# Shaping a nanobody against an Enterobacterales cupin protein

The target is a cupin domain-containing protein from Enterobacterales.

Target sequence: MIKAFSKEIAKALVDPLVGIGIAELAKGKALNSFGTRIAAGKKVGCHAHFHGEEWYIILAGRGRMYLGDVENQKLVNFRNHNVKQGDIFCIPPGTAHQLQAESQLDLIFLCPNSHLETDRILFPDMC

Starting nanobody, numbered sequentially along its chain: QVQLVETGGGLVQPGGSLKLSCAASGSISSFLSMGWYRQAPGKQRELVATMGRFYGTASEDSVKGRFTISRDNAKNTVYLQMNSLKPEDTAVYYCNARKLGDSWKEYWGQGTQVTVSS

Modelled complex:
């Protein structure tokens, strides 16, 4: 089934405290895709996955991706990168990540089924 | 059709603690988010704490440090641990869940009363 990002994200519910809308896009057996709109200044909770990769495609806006490697349940090797319209990147297993919107940020992320279930571990905020 | 059932409400003195439970009739790992709202008499229902599959947790400023949301996927249950309770926390507490799909759906429990009074 073909999904239009703009139509699907317009239907998304957004909690005022969170400031993030998420819409289901295409789903497959191995990968699932979700549209996300993050209000300016808001951020996703810091988290990591330990199996599989998570891919991000930035459709509009600007943000910053904070990264840390998980060692012995702690974060090390902190770094961050600007992300903007047109960027694509992959978060490997074992890397905690936290995306912050600087302007309203529209993106698609792709993940395996395991990321939708138990393979999501929370960490303290990096930003 | 998903059913949400809250338990754990009651009468407690100021400074006391309660742990609310919300049992879901289906797997909670499939929900976009689950959370707790409250409604005091004469006021609008307000979000207290939420946990999202993809964005982590968030809570209202007035309860930060006192209330903690958590879940047990095996029991399909979401919890709200409420510590250092104050009279202004008196309200009916509602469990909420949101599920993605062709059209998203929102589910509410029937609510559980929390009364903080000396």
């Amino acid at each position: 089934m073909i999904k239009a990002f703009s139509k699907e994200i317009a239907k998304a519910l957004v909690d005022p405290l969170v400031g993030i809308g998420i819409a289901e896009l295409a789903k497959g057996k191995a990968l699932n895709s979700f549209g996300t709109r993050i209000a300016a200044g808001k951020k996703v909770g810091c988290h990591a996955h330990f199996h599989g990769e998570e891919w991000y495609i930035i459709l509009a806006g600007r943000g910053r991706m904070y990264l840390g490697d998980v060692e012995n349940q702690k974060l090390v090797n902190f770094r961050n990168h600007n992300v903007k319209q047109g960027d694509i990147f992959c978060i490997p297993p074992g890397t905690a990540h936290q995306l912050q919107a600087e302007s309203q940020l529209d993106l698609i992320f792709l993940c395996p089924n395991s990321h939708l279930e138990t393979d999501r571990i929370l960490f303290p905020d990096m930003c | 059709q998903v059913q949400l059932v809250e338990t754990g409400g009651g009468l407690v003195q100021p400074g006391g603690s309660l742990k609310l439970s919300c049992a879901a009739s289906g797997s909670i790992s499939s929900f976009l988010s689950m959370g707790w709202y409250r409604q005091a008499p004469g006021k609008q229902r307000e979000l207290v704490a939420t946990m999202g599959r993809f964005y982590g947790t968030a809570s209202e400023d007035s309860v930060k440090g006192r209330f903690t949301i958590s879940r047990d996927n095996a029991k399909n249950t979401v919890y709200l641990q409420m510590n250092s309770l104050k009279p202004e926390d008196t309200a009916v507490y509602y469990c909420n869940a949101r599920k993605l799909g062709d059209s998203w759906k929102e589910y509410w429990g029937q609510g559980t009363q929390v009364t903080v009074s000396s």

All structures and outcomes here are a model's predictions, untested by experiment.

## CDR3 at the target's strands and Leu13 loop

What happens when the first round changes Leu100 to Phe in the nanobody's CDR3? Predicted binding is about the same, so the starting design remains the baseline, the best design so far. The ring keeps leucine's contacts with target Glu24 and Phe34 and adds Ile22 and Ala23, but nanobody Phe54 loses touch with target Phe34. The gains and the loss may cancel.

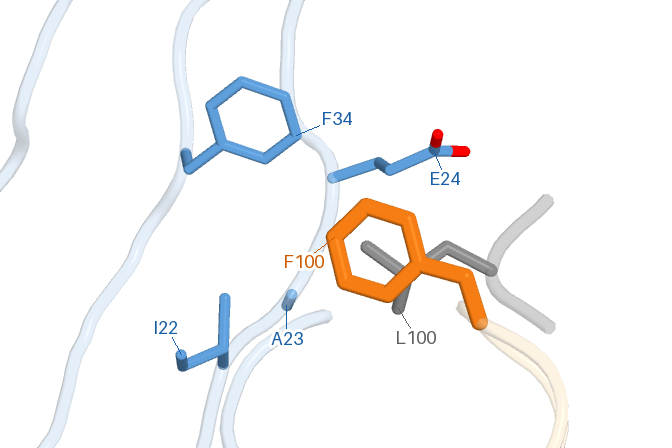
Leu100 to Phe, with the old side chain gray, the new one orange, and target Ile22, Ala23, Glu24 and Phe34 blue. Here and below, any dashes link polar atoms that lie close in one sampled model; the discussion ignores those that don't recur across predictions.

How does Arg98 to Ser, also in CDR3, fare? It is predicted to weaken binding and is dropped. Arginine lies against Leu13 in a target loop. Serine may be too short to do so, though this variant yields no reliable structure to check.

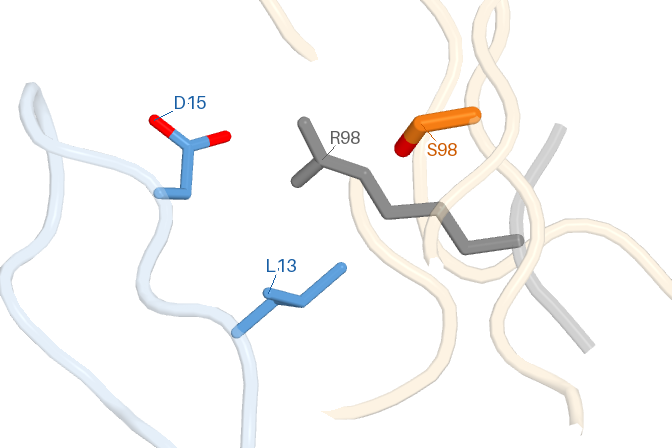
Arg98 to Ser, beside target Leu13 and Asp15.

And Arg98 to Tyr? This design is far inferior by the score, so arginine stays. The modelled complex is again too uncertain to show what becomes of the contact with target Leu13, but bulk alone seems no substitute for arginine's flexible, charged chain.

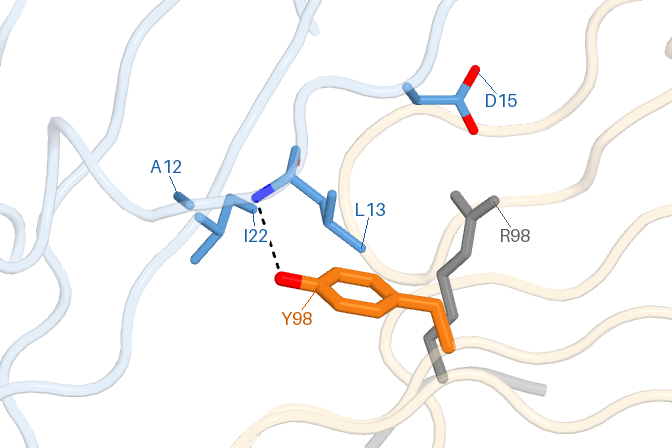
Arg98 to Tyr, near target Ala12, Leu13, Asp15 and Ile22.

What does Trp104 to Ile do, further along CDR3? Predicted binding is essentially unchanged, and the baseline stands. Tryptophan touches target Leu13 and hydrogen-bonds to the backbone of Lys11. Isoleucine gives up that bond and rests against Ala12 and Leu13, suggesting that the large ring is dispensable.

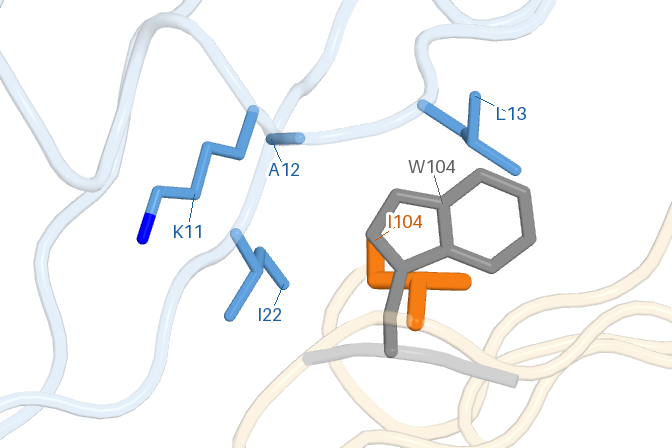
Trp104 to Ile, with target Lys11, Ala12, Leu13 and Ile22.

What about Trp104 to Gln? It is predicted to improve binding and enters the baseline. Like isoleucine, glutamine loses the bond to target Lys11 and touches Ala12 and Leu13, but it also hydrogen-bonds to the backbone of Leu13 and Ile22. An amide can both donate and accept hydrogen bonds, which plausibly suits this exposed backbone.

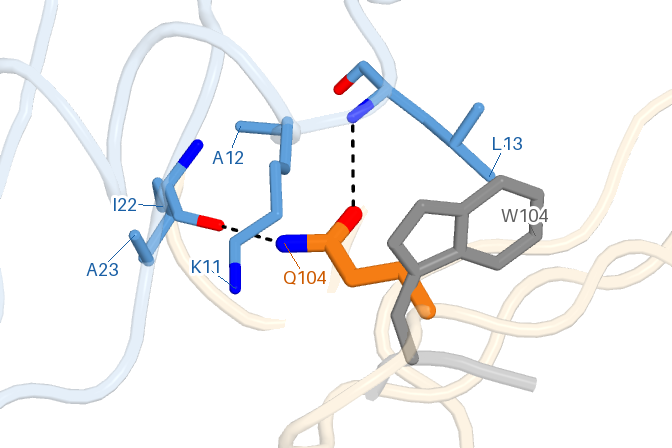
Trp104 to Gln, with target Lys11, Ala12, Leu13, Ile22 and Ala23.

## CDR2, CDR3 and the target's hydrophobic patch

What follows from Tyr55 to Trp in CDR2? The nanobody is predicted to bind more tightly, and the edit is carried forward. Both rings meet target Asp15, Val18 and Ile20. Tyrosine's contact with Ile22 and its backbone bond to Gly45 disappear, as does the bond from nanobody Arg53 to the backbone of target Leu116. These losses do not explain the gain, though the broader ring may cover the nonpolar surface better.

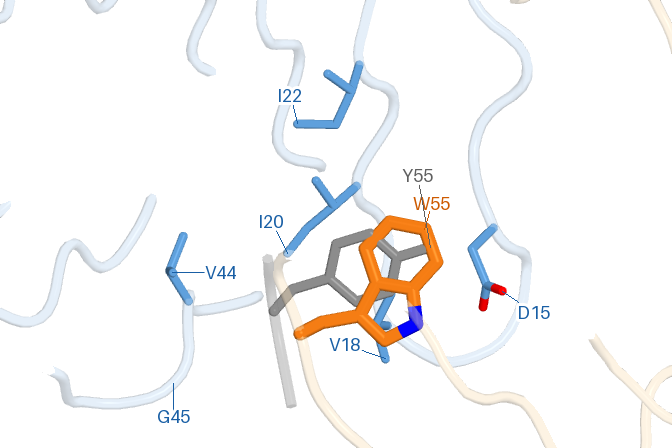
Tyr55 to Trp, among target Asp15, Val18, Ile20, Ile22 and Gly45.

How do Arg53 to Leu in CDR2 and Gly101 to Tyr in CDR3 fare together? The pair is predicted to strengthen binding, and both join the baseline. Position 53 trades a salt bridge with target Glu117 for contact with Arg120, including a hydrogen bond from its own backbone. Where glycine only grazes target Glu24, Tyr101 bonds to it through its backbone and lies against Glu24, Lys27 and Phe34.

Nearby, nanobody Ser103 gains a hydrogen bond to target Glu24, and nanobody Phe54 switches its backbone bond from target Arg120 to Gly45. Filling the space beside glycine is an appealing explanation, but neither edit is tested alone, so neither can take the credit.

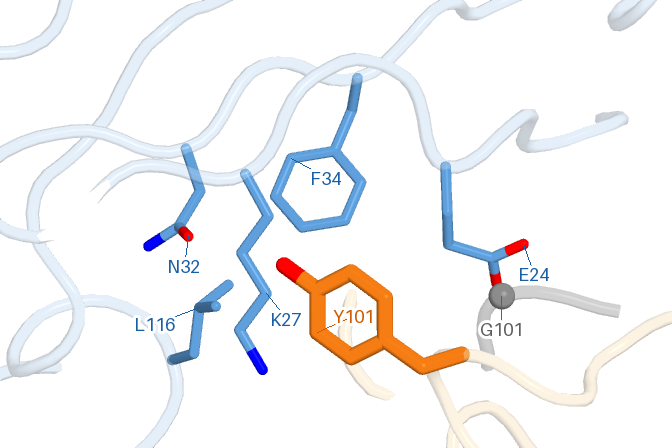
Gly101 to Tyr, facing target Glu24, Lys27, Asn32, Phe34 and Leu116.

What is the effect of Phe54 to Leu in CDR2? It is predicted to impair binding severely and is discarded. Phenylalanine reaches target Ile22, Phe109, Leu116 and Arg120, whereas leucine retains only Ile22 and the backbone bond to Gly45. This largely hydrophobic site appears to need the ring's size and shape.

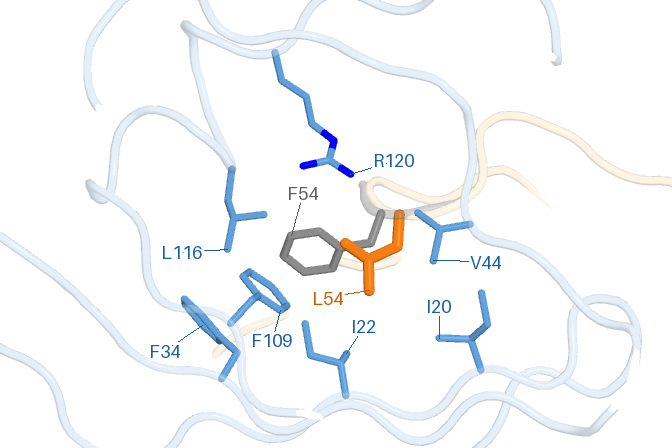
Phe54 to Leu, amid target Ile22, Phe109, Leu116 and Arg120.

What if this round changes Trp55 to Tyr, restoring the original residue? The design is predicted to bind much more weakly, so tryptophan remains. In this setting tyrosine touches target Val18 but misses Asp15 and Ile20. Nanobody Thr50 also loses its hydrogen bond to target Asp15, and framework Leu47 shifts from target Pro16 to Asp15, suggesting that tryptophan helps seat its neighbours.

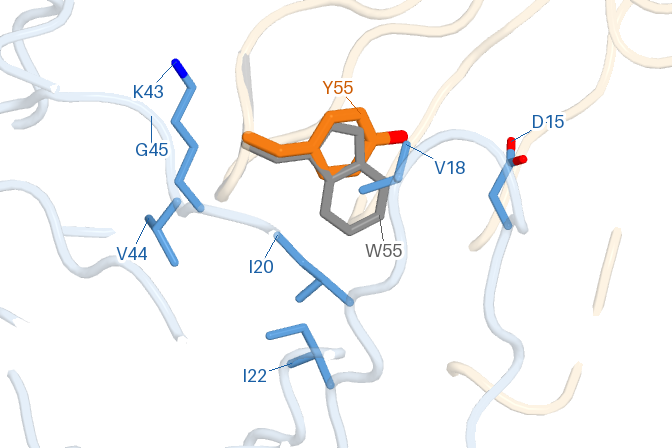
Trp55 to Tyr, beside target Asp15, Val18 and Ile20.

How does Trp55 to Met compare? It is far inferior to the baseline by the score and is set aside. Methionine likewise keeps only target Val18, and nanobody Thr50 again lets go of target Asp15. New contacts elsewhere, including a salt bridge from nanobody Arg98 to that aspartate, apparently cannot compensate.

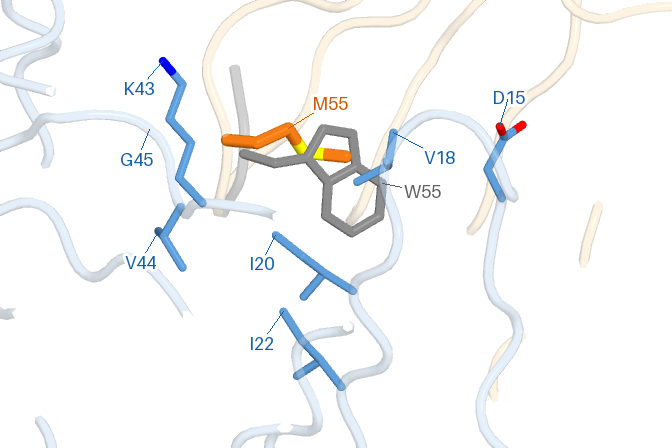
Trp55 to Met, beside target Asp15, Val18 and Ile20.

## CDR1 and CDR3 around target Ile22 and Glu24

What comes of Leu32 to Phe in CDR1? The edit is predicted to weaken binding greatly, and leucine is kept. Either residue touches target Ile22, but the surroundings rearrange: nanobody Tyr37 replaces Thr50 as a hydrogen-bond partner of target Asp15, and nanobody Leu47 leaves target Pro16. The larger ring may nudge the nanobody into a poorer fit.

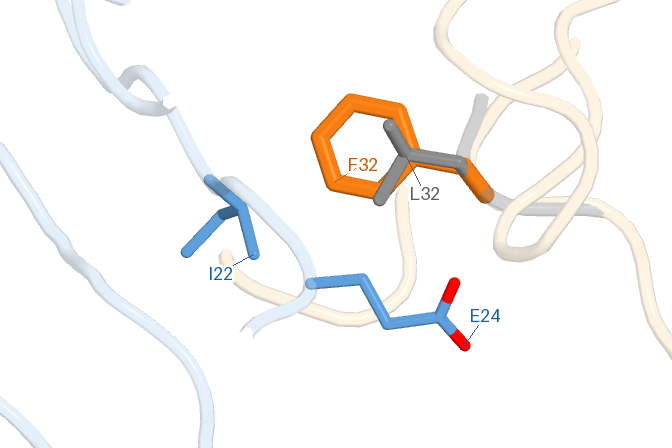
Leu32 to Phe, next to target Ile22 and Glu24.

Where does Ser103 to Tyr in CDR3 lead? It is predicted to impair binding and is not retained. Tyrosine hydrogen-bonds to target Glu8 and touches Lys11, Ala12, Ala23 and Glu24, but serine's hydrogen bond to Glu24 is gone. A small, well-placed hydroxyl may be worth more here than wider contact.

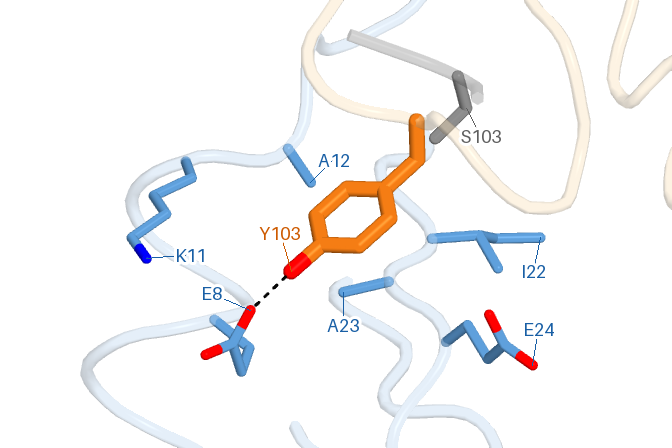
Ser103 to Tyr, with target Glu8, Lys11, Ala12, Ala23 and Glu24.

What does Tyr101 to Phe change? The design is about level by the score, so the baseline keeps tyrosine. Phenylalanine preserves the backbone bond to target Glu24 and the contacts with Glu24, Lys27 and Phe34, while adding Asn32 and Leu116. Tyrosine's hydroxyl therefore seems to matter little.

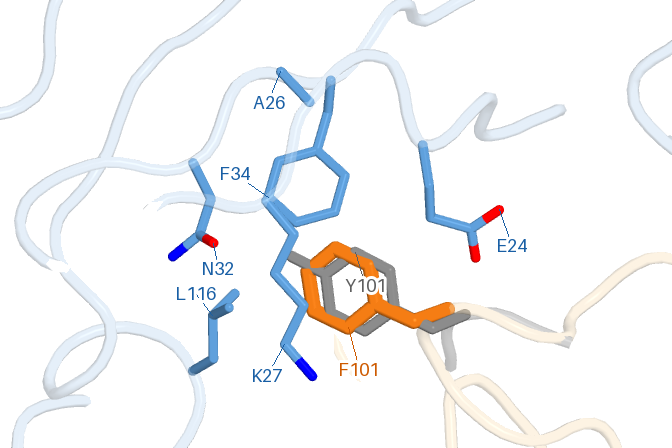
Tyr101 to Phe, facing target Glu24, Lys27, Asn32, Phe34 and Leu116.

What happens when Leu32 to Ile is paired with Leu100 to Ile? The nanobody is predicted to bind far more weakly, and neither edit is kept. Position 32 still meets target Ile22, while position 100 holds Phe34 but loses Leu116, which nanobody Leu53 now touches. The bond from nanobody Ser103 to target Glu24 also breaks. Isoleucine branches closer to the backbone and may fit poorly, but this round cannot tell at which position.

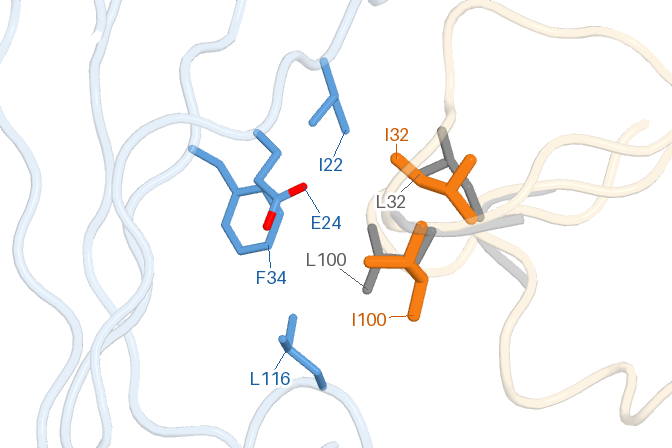
Leu32 to Ile and Leu100 to Ile, with target Ile22, Glu24, Phe34 and Leu116.

## The target's Leu13 to Val18 loop and nearby strands

How does the design respond to Trp55 to Val? The edit is predicted to impair binding sharply and is rejected. Valine reaches target Val18 but neither Asp15 nor Ile20. In CDR3, Tyr101 loses target Lys27 and Ser103 loses its bond to target Glu24, although Gln104 recovers bonds to the target's backbone that the baseline no longer shows. Valine is probably too small to span this patch.

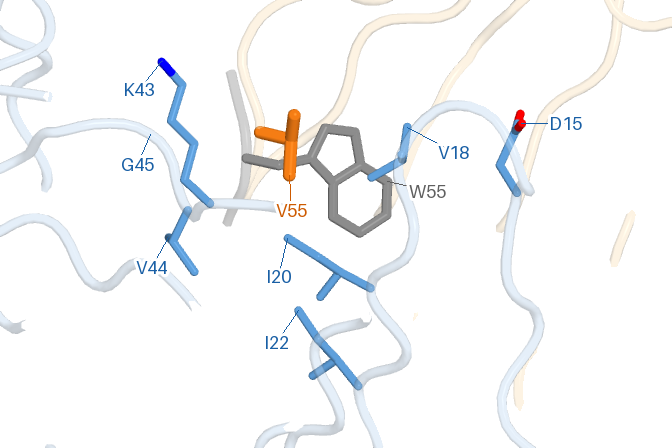
Trp55 to Val, beside target Asp15, Val18 and Ile20.

What about Arg98 to Lys together with Tyr101 to Asp? The pair is far inferior by the score, leaving the baseline intact. Lysine still touches target Leu13 but lacks the hydrogen bond that arginine now makes to its backbone. Aspartate forfeits the ring's contacts and hardly reaches target Glu24, whose like charge may repel it. Nanobody Asp102 gains a salt bridge with target Lys3 but also nears the negative Glu8. Either edit, or both, could be responsible.

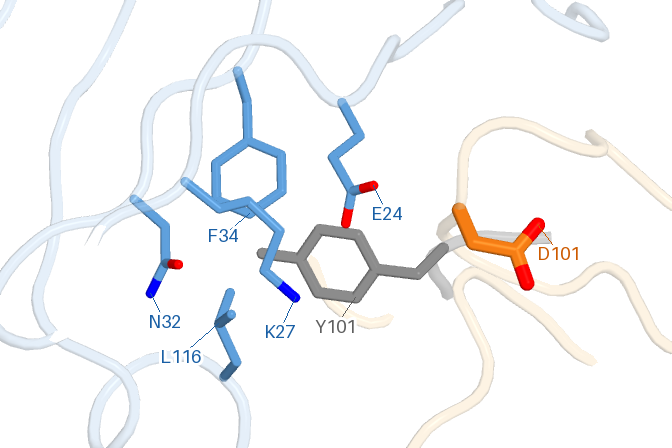
Tyr101 to Asp, facing target Glu24, Lys27 and Phe34.

And Arg98 to Asn with Tyr101 to His? This combination is predicted to weaken binding and is also dropped. Asparagine only brushes target Leu13, while histidine hydrogen-bonds to Glu24 but gives up Lys27 and Phe34. Nanobody Ser103 moves its bond from target Glu24 to the backbone of Ile22. Reduced contact at both edited sites may contribute, in unknown shares.

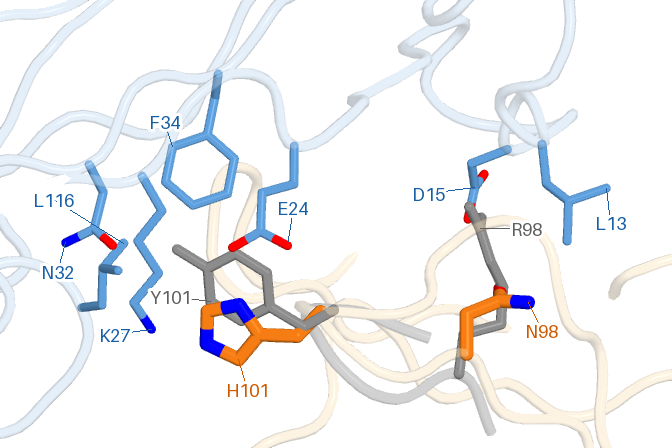
Arg98 to Asn and Tyr101 to His, with target Leu13, Glu24, Lys27 and Phe34.

What results from Ser59 to Asn in CDR2? Predicted binding hardly moves, and serine stays. Both side chains only skim target Leu17, as might be expected at the rim of an interface.

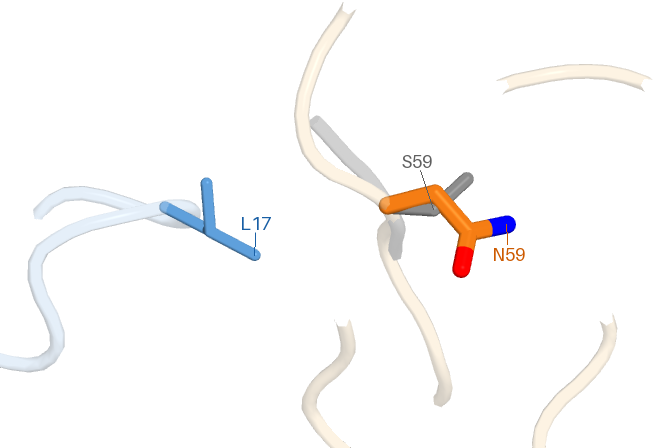
Ser59 to Asn, near target Leu17.

## The whole interface

The best design carries Arg53 to Leu, Tyr55 to Trp, Gly101 to Tyr and Trp104 to Gln. It is predicted to bind far more tightly than the starting nanobody, and its interface is modelled with confidence.

Final nanobody: QVQLVETGGGLVQPGGSLKLSCAASGSISSFLSMGWYRQAPGKQRELVATMGLFWGTASEDSVKGRFTISRDNAKNTVYLQMNSLKPEDTAVYYCNARKLYDSQKEYWGQGTQVTVSS

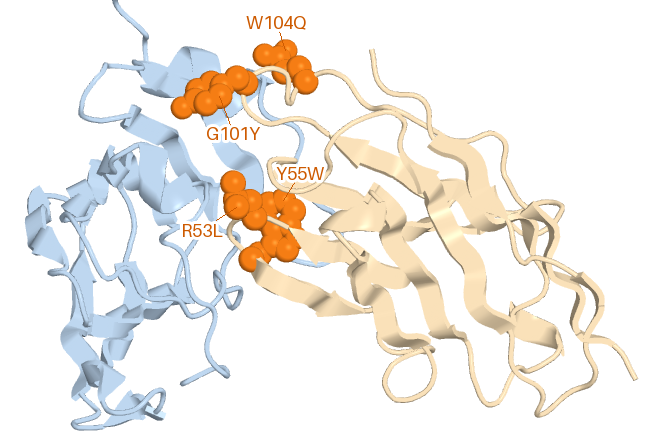
The final complex, with the target pale blue, the nanobody pale orange and the side chains that differ from the start as orange spheres.

What, then, does this target want from a binder? The predictions favor aromatic anchors in CDR2: Phe54 against target Ile22, Phe109 and Leu116, and Trp55 across target Asp15, Val18 and Ile20. They also favor Leu53 together with a ring at 101, either tyrosine or phenylalanine, over target Glu24, Lys27 and Phe34. Among polar residues, they prefer Arg98 at target Leu13, a small Ser103 at target Glu24, and Gln104, although the glutamine's hydrogen bonds are absent from the final model.

The predictions argue against shrinking either anchor, replacing Arg98, or putting phenylalanine at 32 or tyrosine at 103. They also disfavor exchanging both Leu32 and Leu100 for isoleucine, while aspartate and histidine at 101 remain suspect from paired edits only.